# Nanobody variants against Enterococcus TnpV

The target is the TnpV protein from Enterococcus.

Target sequence: MNSQSIQLSNQKKYDQPLQDYGVIAKEYLKEKYLIQYTTLLTEGTLMEYLHELQTEAINQEMLLEEEMLQERSYPKTENPLVIEAHLKVIQSLAREQVITDLQIQIDNL

Starting nanobody sequence: QLQLVESGGGLVQAGGSMRLSCAASRNIYGMKVGWHRQAPGKQRELVAKIFYEITFYVDSVKGRFTISRDNTKNTVYLQMNSLKVEDTAVYYCAAYSFKYNEEYWGQGTQVTVSS

Modelled complex:
């Protein structure tokens, strides 16, 4: 690290608020595995763990969405409501799978 | 409650470059923003997405297209290089709100690549 106090900002990269999947992971861990949650919190590693899970979940969702769109192409229409509904179904299915995989990953902690 | 306006489309020769802009009516940081395209007689397809600092590209545009965001302008860009006739399409910007579980679409901007 440089000889300045900037070193603290690198150590705080996980201080940013959790988003969506990170919040889901936090609540699941806290509800189902309180001892493990408390251990990570007192060791100061909880937010690092949750942010890593969040990033992995986002990457997986983006990959699953693309794979599902390849298998279930957009309907042959120009109606924006039909197009919107199709993508919402794909996003919902991808999200459900990602949340399931996230919970399994936490279960195996 | 969110409006998206695409701009920057037009006519370009094959091998050329073009940058599309998707201007949002409010802050879209924390939303998943994507570009989709639809060529005449074809189904709409995903092109690229950005969520925070994480980007995704379909194989047909990897290495040629770059998605980016300027949060001070509430704008997402698609830089398109080495354009091909096959890239000719209407390009649509879409944003997904996790808070409301809603998807918002722009009106589209035409990109025409001539040989």
């Amino acid at each position: 690290m440089n000889s300045q106090s900037i070193q603290l900002s690198n150590q705080k990269k996980y201080d940013q608020p959790l988003q969506d999947y990170g919040v889901i992971a936090k609540e699941y861990l806290k509800e189902k595995y309180l001892i493990q949650y408390t251990t990570l919190l007192t060791e100061g590693t909880l937010m690092e763990y949750l942010h890593e899970l969040q990033t992995e979940a986002i990457n997986q969702e983006m990959l699953l969405e693309e794979e599902m769109l390849q298998e279930r192409s957009y309907p042959k229409t120009e109606n924006p409501l039909v197009i919107e509904a199709h993508l919402k179904v794909i996003q919902s299915l991808a999200r459900e799978q990602v949340i399931t995989d996230l919970q399994i990953q936490i279960d195996n902690l | 409650q969110l409006q998206l306006v695409e701009s920057g489309g037009g006519l370009v020769q094959a091998g050329g470059s073009m940058r599309l802009s998707c201007a949002a009516s409010r802050n879209i940081y924390g939303m998943k923003v994507g570009w989709h395209r639809q060529a005449p007689g074809k189904q709409r397809e995903l092109v690229a997405k950005i969520f925070y600092e994480i980007t995704f590209y379909v194989d047909s545009v990897k290495g040629r297209f770059t998605i980016s965001r300027d949060n001070t302008k509430n704008t997402v860009y698609l830089q398109m290089n080495s354009l091909k006739v096959e890239d000719t399409a209407v390009y649509y910007c879409a944003a997904y709100s996790f808070k409301y579980n809603e998807e918002y679409w722009g009106q589209g901007t035409q990109v025409t690549v001539s040989s």

All structures and outcomes here are computed predictions that no measurement has verified.

## K32N+E102R

Problem: The starting design is the first incumbent. What happens when its Lys32 in CDR1 becomes asparagine and its Glu102 in CDR3 becomes arginine?

Solution: The variant comes out behind in the prediction. One edit removes a positive charge and the other reverses a negative one, but neither design can be placed reliably on the target, so contacts cannot explain the result.

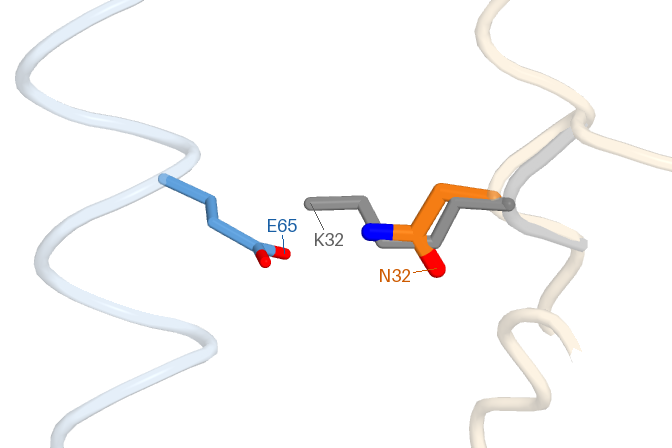
K32N near target Glu65, with the old binder laid onto the new pose, the old side chain gray, the new one orange and the target residue blue. The close-ups each come from a single predicted structure, whose polar contacts are dashed; a bond that most other predictions lack is treated as absent in the text.

## K32H

Problem: How does the nanobody fare with histidine replacing Lys32 as its only edit?

Solution: It is expected to be a weaker binder, so the starting design stays. Histidine is shorter than lysine and mostly uncharged. Reach or charge may matter, though again there is no dependable pose to consult.

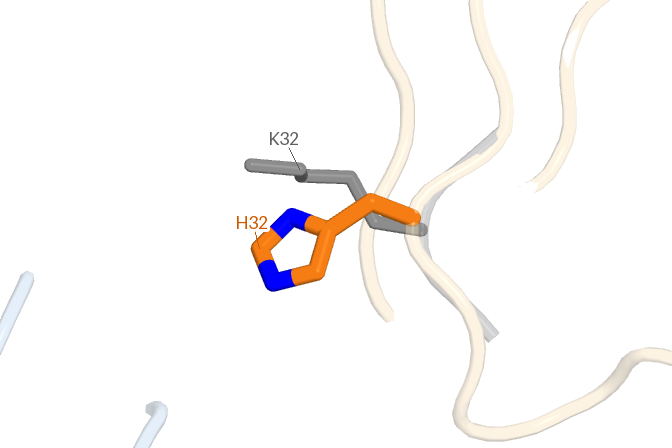
K32H, with the old binder laid onto the new pose and no target residue close enough to draw.

## F56R+F98H

Problem: Binder Phe56 in CDR2 becomes arginine, and Phe98 in CDR3 becomes histidine. What follows?

Solution: The pair is predicted to strengthen binding, and this variant becomes the incumbent. A credible pose now emerges. Binder Arg56 lies against target Met62, Leu63 and Glu66, forming a salt bridge with the glutamate. Binder His98 hydrogen-bonds to target Glu61 and rests against it and Arg95. Both new side chains offer polar interactions that phenylalanine cannot, but neither can be credited separately.

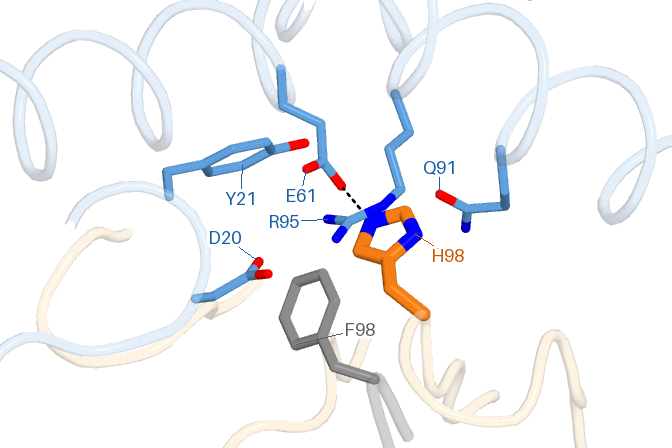
F98H with target Asp20, Tyr21, Glu61, Gln91 and Arg95.

## Y52F+Y96L

Problem: What if binder Tyr52 in CDR2 becomes phenylalanine and Tyr96 in CDR3 becomes leucine?

Solution: This variant comes out far behind in the prediction. In the incumbent, Tyr52 touches target Gln19 and Ile58, and Tyr96 touches target Gln91; after the edits, the pose is uncertain. Each edit removes a hydroxyl from a residue beside a glutamine, which may be costly at either site.

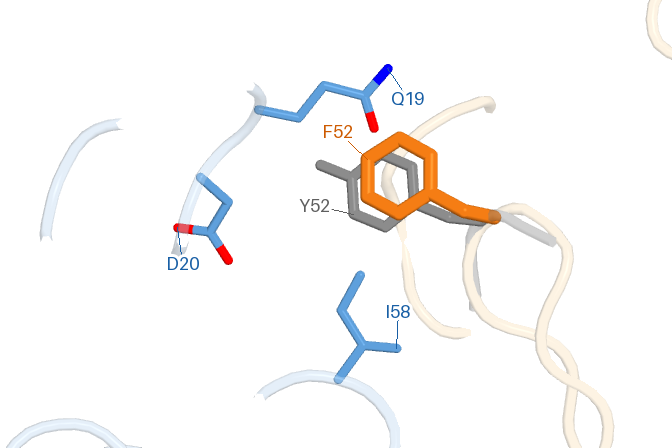
Y52F laid onto the earlier design's pose, with target Gln19, Asp20 and Ile58.

## Y96T

Problem: How does threonine compare with the binder's Tyr96?

Solution: The variant is expected to be a stronger binder, and Y96T is carried forward. Thr96 keeps the contact with target Gln91 and adds a hydrogen bond to it, suggesting that a hydroxyl on a short side chain suits this spot.

Elsewhere, the backbone of binder Gly41 gains a hydrogen bond to target Lys76, and binder Leu46 meets target Leu69. Binder Phe51 and His98 both lose touch with target Glu61, so the histidine's hydrogen bond there appears dispensable.

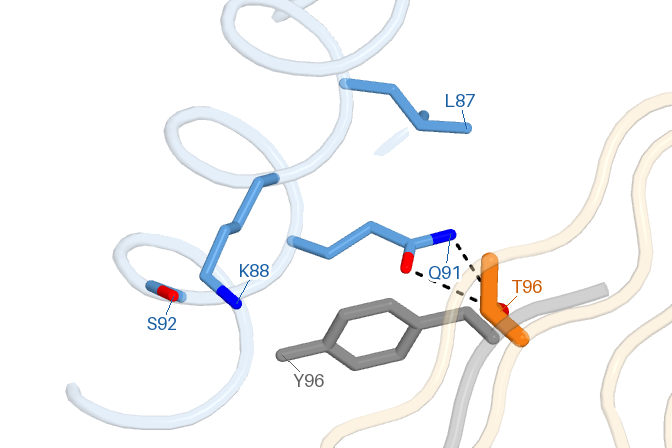
Y96T with target Leu87, Lys88, Gln91 and Ser92.

## I50E+R56I

Problem: Within CDR2, Ile50 becomes glutamate and Arg56 becomes isoleucine. Which way does the prediction move?

Solution: Binding is predicted to weaken greatly, and no reliable pose remains. In the incumbent, Ile50 only grazes target Met62, while Arg56 contacts target Met62 and Leu63 and pairs with Glu66. Isoleucine cannot form that salt bridge, and the added glutamate may be unwelcome near an acidic helix.

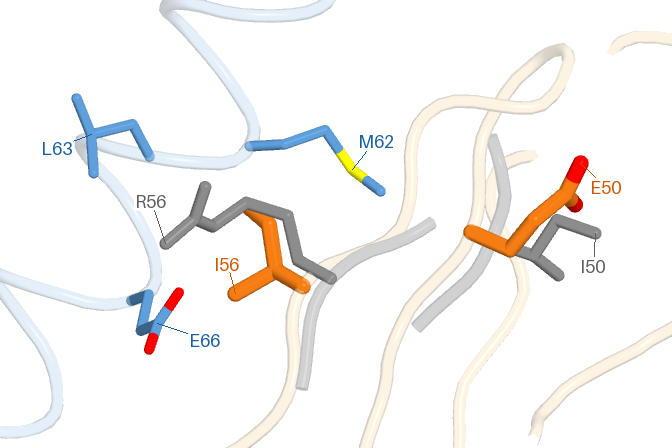
I50E+R56I laid onto the earlier design's pose, with target Met62, Leu63 and Glu66.

## K32R+H98T

Problem: What comes of replacing binder Lys32 with arginine and His98 with threonine?

Solution: A much weaker binder is expected. The incumbent's Lys32 forms salt bridges with target Glu61 and Glu65 and touches Met62, while its His98 rests against target Arg95. The variant cannot be placed with confidence. Arginine preserves the charge, so its bulkier tip, the loss of the histidine ring, or both may be responsible.

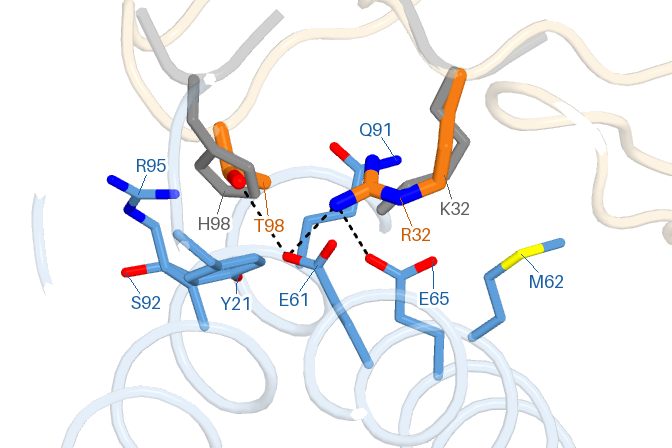
K32R+H98T with target residues including Glu61, Met62, Glu65 and Arg95.

## R56K+E103D

Problem: Binder Arg56 becomes lysine, and Glu103 in CDR3 becomes aspartate. How do these charge-preserving edits fare?

Solution: They come out far behind in the prediction, with the pose unresolved. Before the edits, Arg56 lies along target Met62 and Leu63 and bridges to Glu66, and Glu103 sits against target Glu84 and Leu87. Both replacements are shorter, so lost reach is a plausible cause.

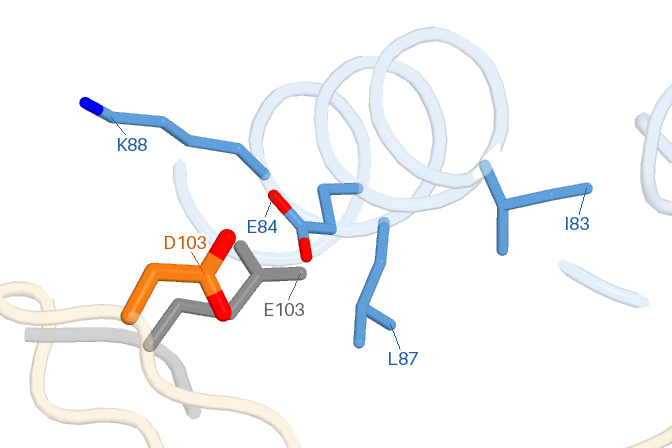
E103D with target Ile83, Glu84, Leu87 and Lys88.

## F51L+R56F

Problem: In CDR2, Phe51 becomes leucine and Arg56 returns to phenylalanine. What is the effect?

Solution: The variant comes out ahead in the prediction and takes over as incumbent. Leu51 keeps the contact with target Ile58 but gives up Met62. Phe56 covers target Met62, Leu63 and Glu66 without the salt bridge. Binder Ile54 trades target Asn59 for target Thr55, binder Val58 reaches target Glu66, and binder Leu46 leaves target Leu69.

The methionine and leucine on this target helix plausibly suit a nonpolar ring, although the gain could come from either edit.

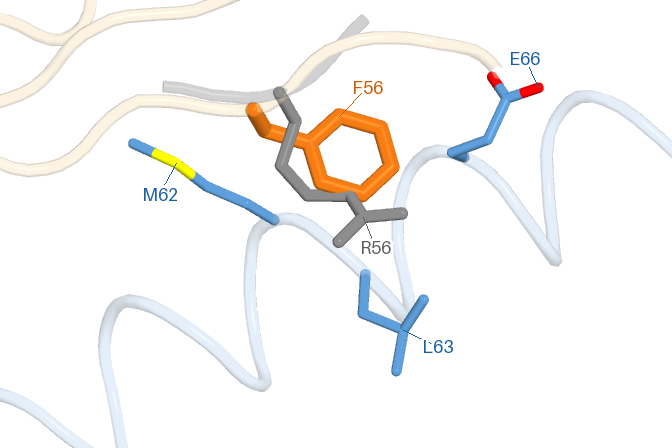
R56F with target Met62, Leu63 and Glu66.

## Y52G

Problem: What happens when binder Tyr52 alone becomes glycine?

Solution: The edit is predicted to weaken binding sharply. It deletes the side chain that lies against target Gln19 and Ile58, and the binder no longer has a well-defined placement. Lost packing is a likely reason, perhaps along with a more flexible CDR2.

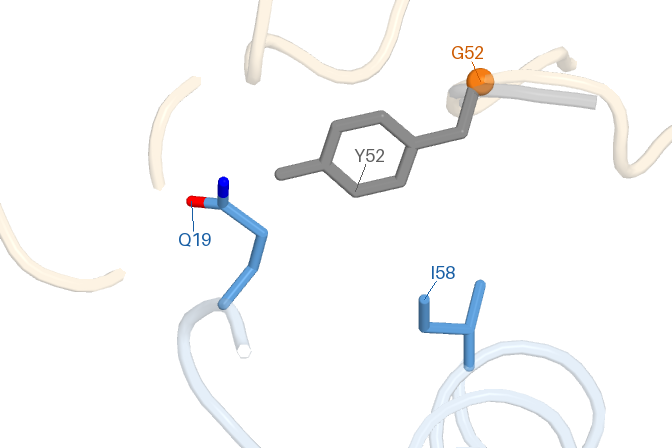
Y52G laid onto the earlier design's pose, with target Gln19 and Ile58.

## F56Y+A94L

Problem: Binder Phe56 becomes tyrosine, and Ala94 in CDR3 becomes leucine. How does this compare with the incumbent?

Solution: It is expected to be a far weaker binder. Tyr56 still touches target Met62, Leu63 and Glu66, and Leu94 presses on target Leu87, which alanine only brushes. However, binder Trp105 loses its contact with Leu87, and binder Val58 loses its contact with Glu66. The larger side chains may be displacing useful neighbors.

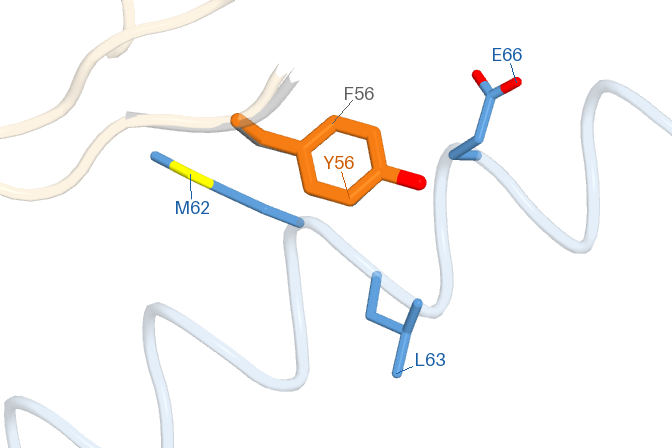
F56Y with target Met62, Leu63 and Glu66.

## V58Y

Problem: What does tyrosine do in place of Val58 in CDR2?

Solution: It puts the variant far behind in the prediction. Valine sits against target Glu66, whereas the tyrosine variant has no trustworthy pose. The large ring may not fit where the compact valine does.

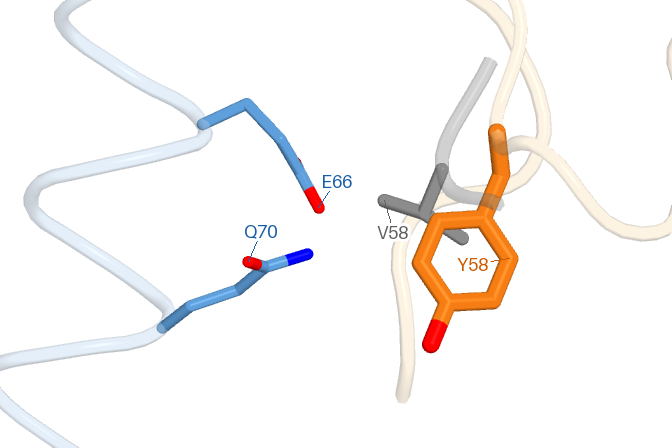
V58Y with target Glu66 and Gln70.

## K32L+L51M

Problem: Suppose binder Lys32 becomes leucine and Leu51 becomes methionine. What is expected?

Solution: Predicted binding is much weaker, and the placement becomes uncertain. Leucine cannot replace the lysine's salt bridges to target Glu61 and Glu65. The more flexible methionine might also disturb the contact that Leu51 makes with target Ile58.

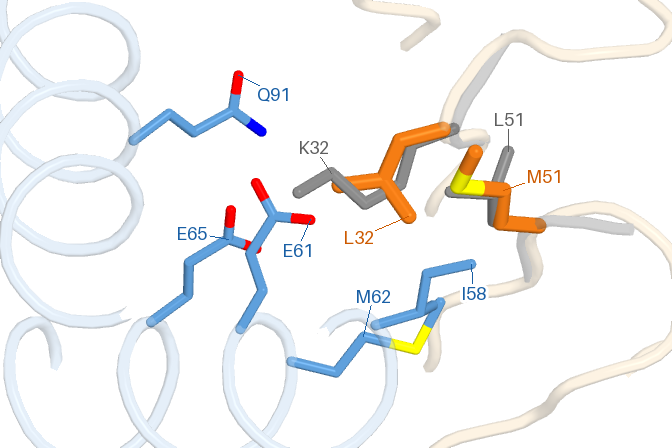
K32L+L51M laid onto the earlier design's pose, with target Ile58, Glu61, Met62, Glu65 and Gln91.

## I50F+H98E

Problem: How does the binder respond to phenylalanine at Ile50 and glutamate at His98?

Solution: It falls far behind in the prediction. The incumbent's Ile50 lightly touches target Met62, and its His98 both rests on and hydrogen-bonds to target Arg95. Glutamate might seem a natural partner for that arginine, but no convincing pose results. Repulsion from nearby target glutamates or crowding at binder position 50 could be the cause.

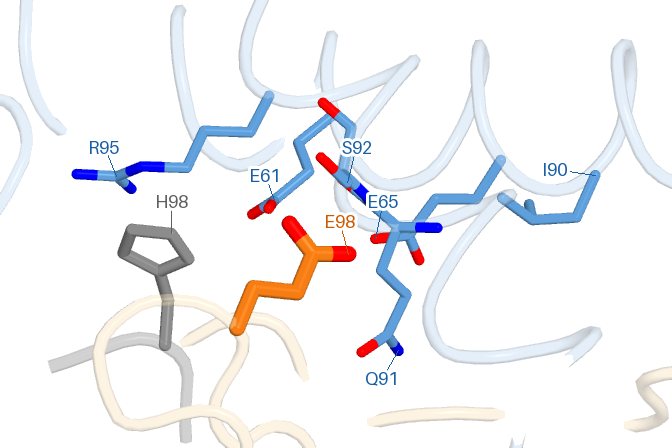
H98E laid onto the earlier design's pose, with target residues including Glu61, Glu65, Gln91 and Arg95.

## K32E+E103D

Problem: Binder Lys32 becomes glutamate while Glu103 becomes aspartate. What results?

Solution: The pair is predicted to weaken binding greatly, leaving no clear pose. A negative charge replaces the partner of target Glu61 and Glu65 and probably repels them. The shorter Asp103 may also fail to reach target Glu84 and Leu87.

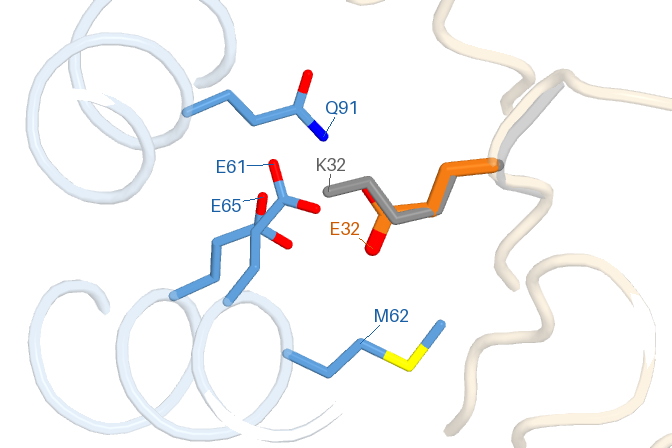
K32E laid onto the earlier design's pose, with target Glu61, Met62, Glu65 and Gln91.

## K32F+T55I

Problem: What if binder Lys32 becomes phenylalanine and binder Thr55 in CDR2 becomes isoleucine?

Solution: The variant is expected to be a much weaker binder, and its position on the target is unsettled. The threonine makes only glancing contact with target Met62, so losing the lysine's salt bridges to target Glu61 and Glu65 is the more obvious explanation, though T55I may contribute.

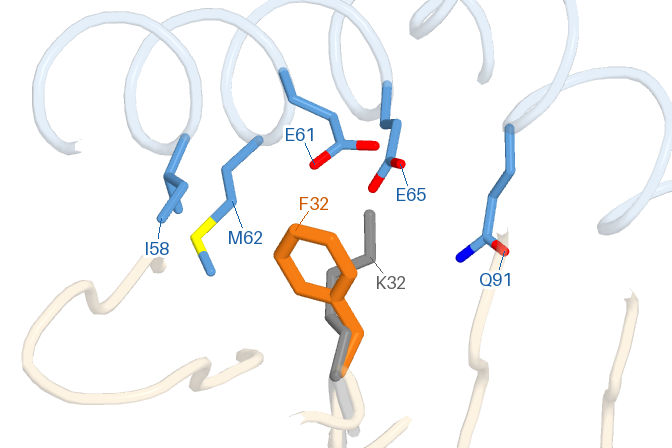
K32F laid onto the earlier design's pose, with target Ile58, Glu61, Met62, Glu65 and Gln91.

## Y52F+E103D

Problem: How do phenylalanine at binder Tyr52 and aspartate at Glu103 fare together?

Solution: They come out far behind in the prediction, so the incumbent stays. Its Tyr52 meets target Gln19 and Ile58, and its Glu103 meets target Glu84 and Leu87; the variant gives no reliable contacts to compare. The hydroxyl, the glutamate's length or both may matter, but neither edit is tested alone.

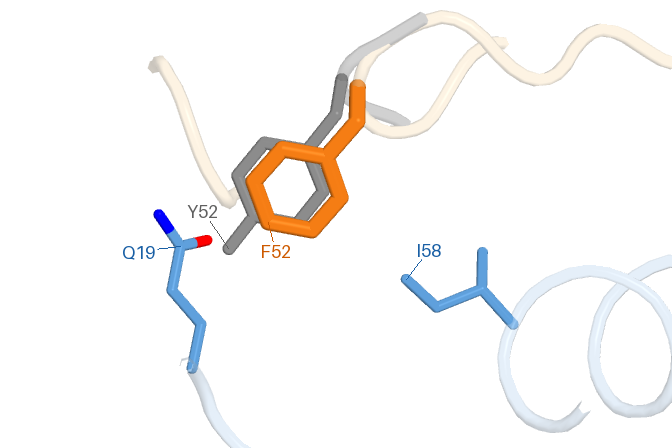
Y52F with target Gln19 and Ile58.

## What TnpV wants from a binder

The best design of the series carries F51L+Y96T+F98H. It comes out far ahead of the start in the prediction, and its interface is modelled with moderate confidence.

Final sequence: QLQLVESGGGLVQAGGSMRLSCAASRNIYGMKVGWHRQAPGKQRELVAKILYEITFYVDSVKGRFTISRDNTKNTVYLQMNSLKVEDTAVYYCAATSHKYNEEYWGQGTQVTVSS

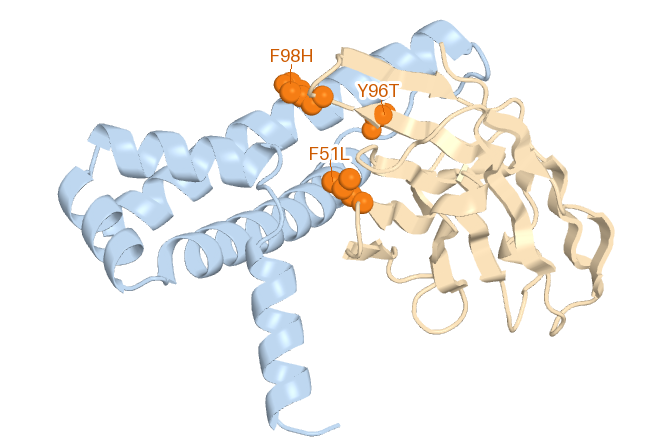
The final complex, with the target pale blue, the binder pale orange and the side chains that differ from the start as orange spheres.

The predictions favor lysines facing the target's acidic helix: binder Lys32 pairs with target Glu61 and Glu65, and binder Lys49 also pairs with Glu65. Alongside them, they favor a largely nonpolar CDR2 surface, with Leu51, Ile54 and Phe56 together covering target Thr55, Ile58, Met62 and Leu63. Binder Tyr52 supplies a ring against target Gln19 and Ile58, and a compact Val58 fits beside target Glu66.

In CDR3, the preference is for a small polar Thr96 at target Gln91, a hydrogen-bonding His98 at target Arg95, and the full length of Glu103 against target Glu84 and Leu87. Of these, only the threonine is isolated by a single edit.

The framework also makes modelled contacts, though no edit probes them. Binder His36, Gln38 and Gln43 hydrogen-bond to the target loop spanning Tyr74 to Thr77. Binder Arg44 rests on target Tyr74 and Ile83, Leu46 on target Glu66, and Trp105 on target Ile83, Glu84 and Leu87.

The predictions argue most directly against glycine at binder position 52, tyrosine at 58 and histidine at 32. With less certainty, because the edits come in pairs, they disfavor the other replacements tried for Lys32, phenylalanine at 52, aspartate at 103, glutamate or phenylalanine at 50, threonine or glutamate at 98, and added bulk at 56 and 94 together.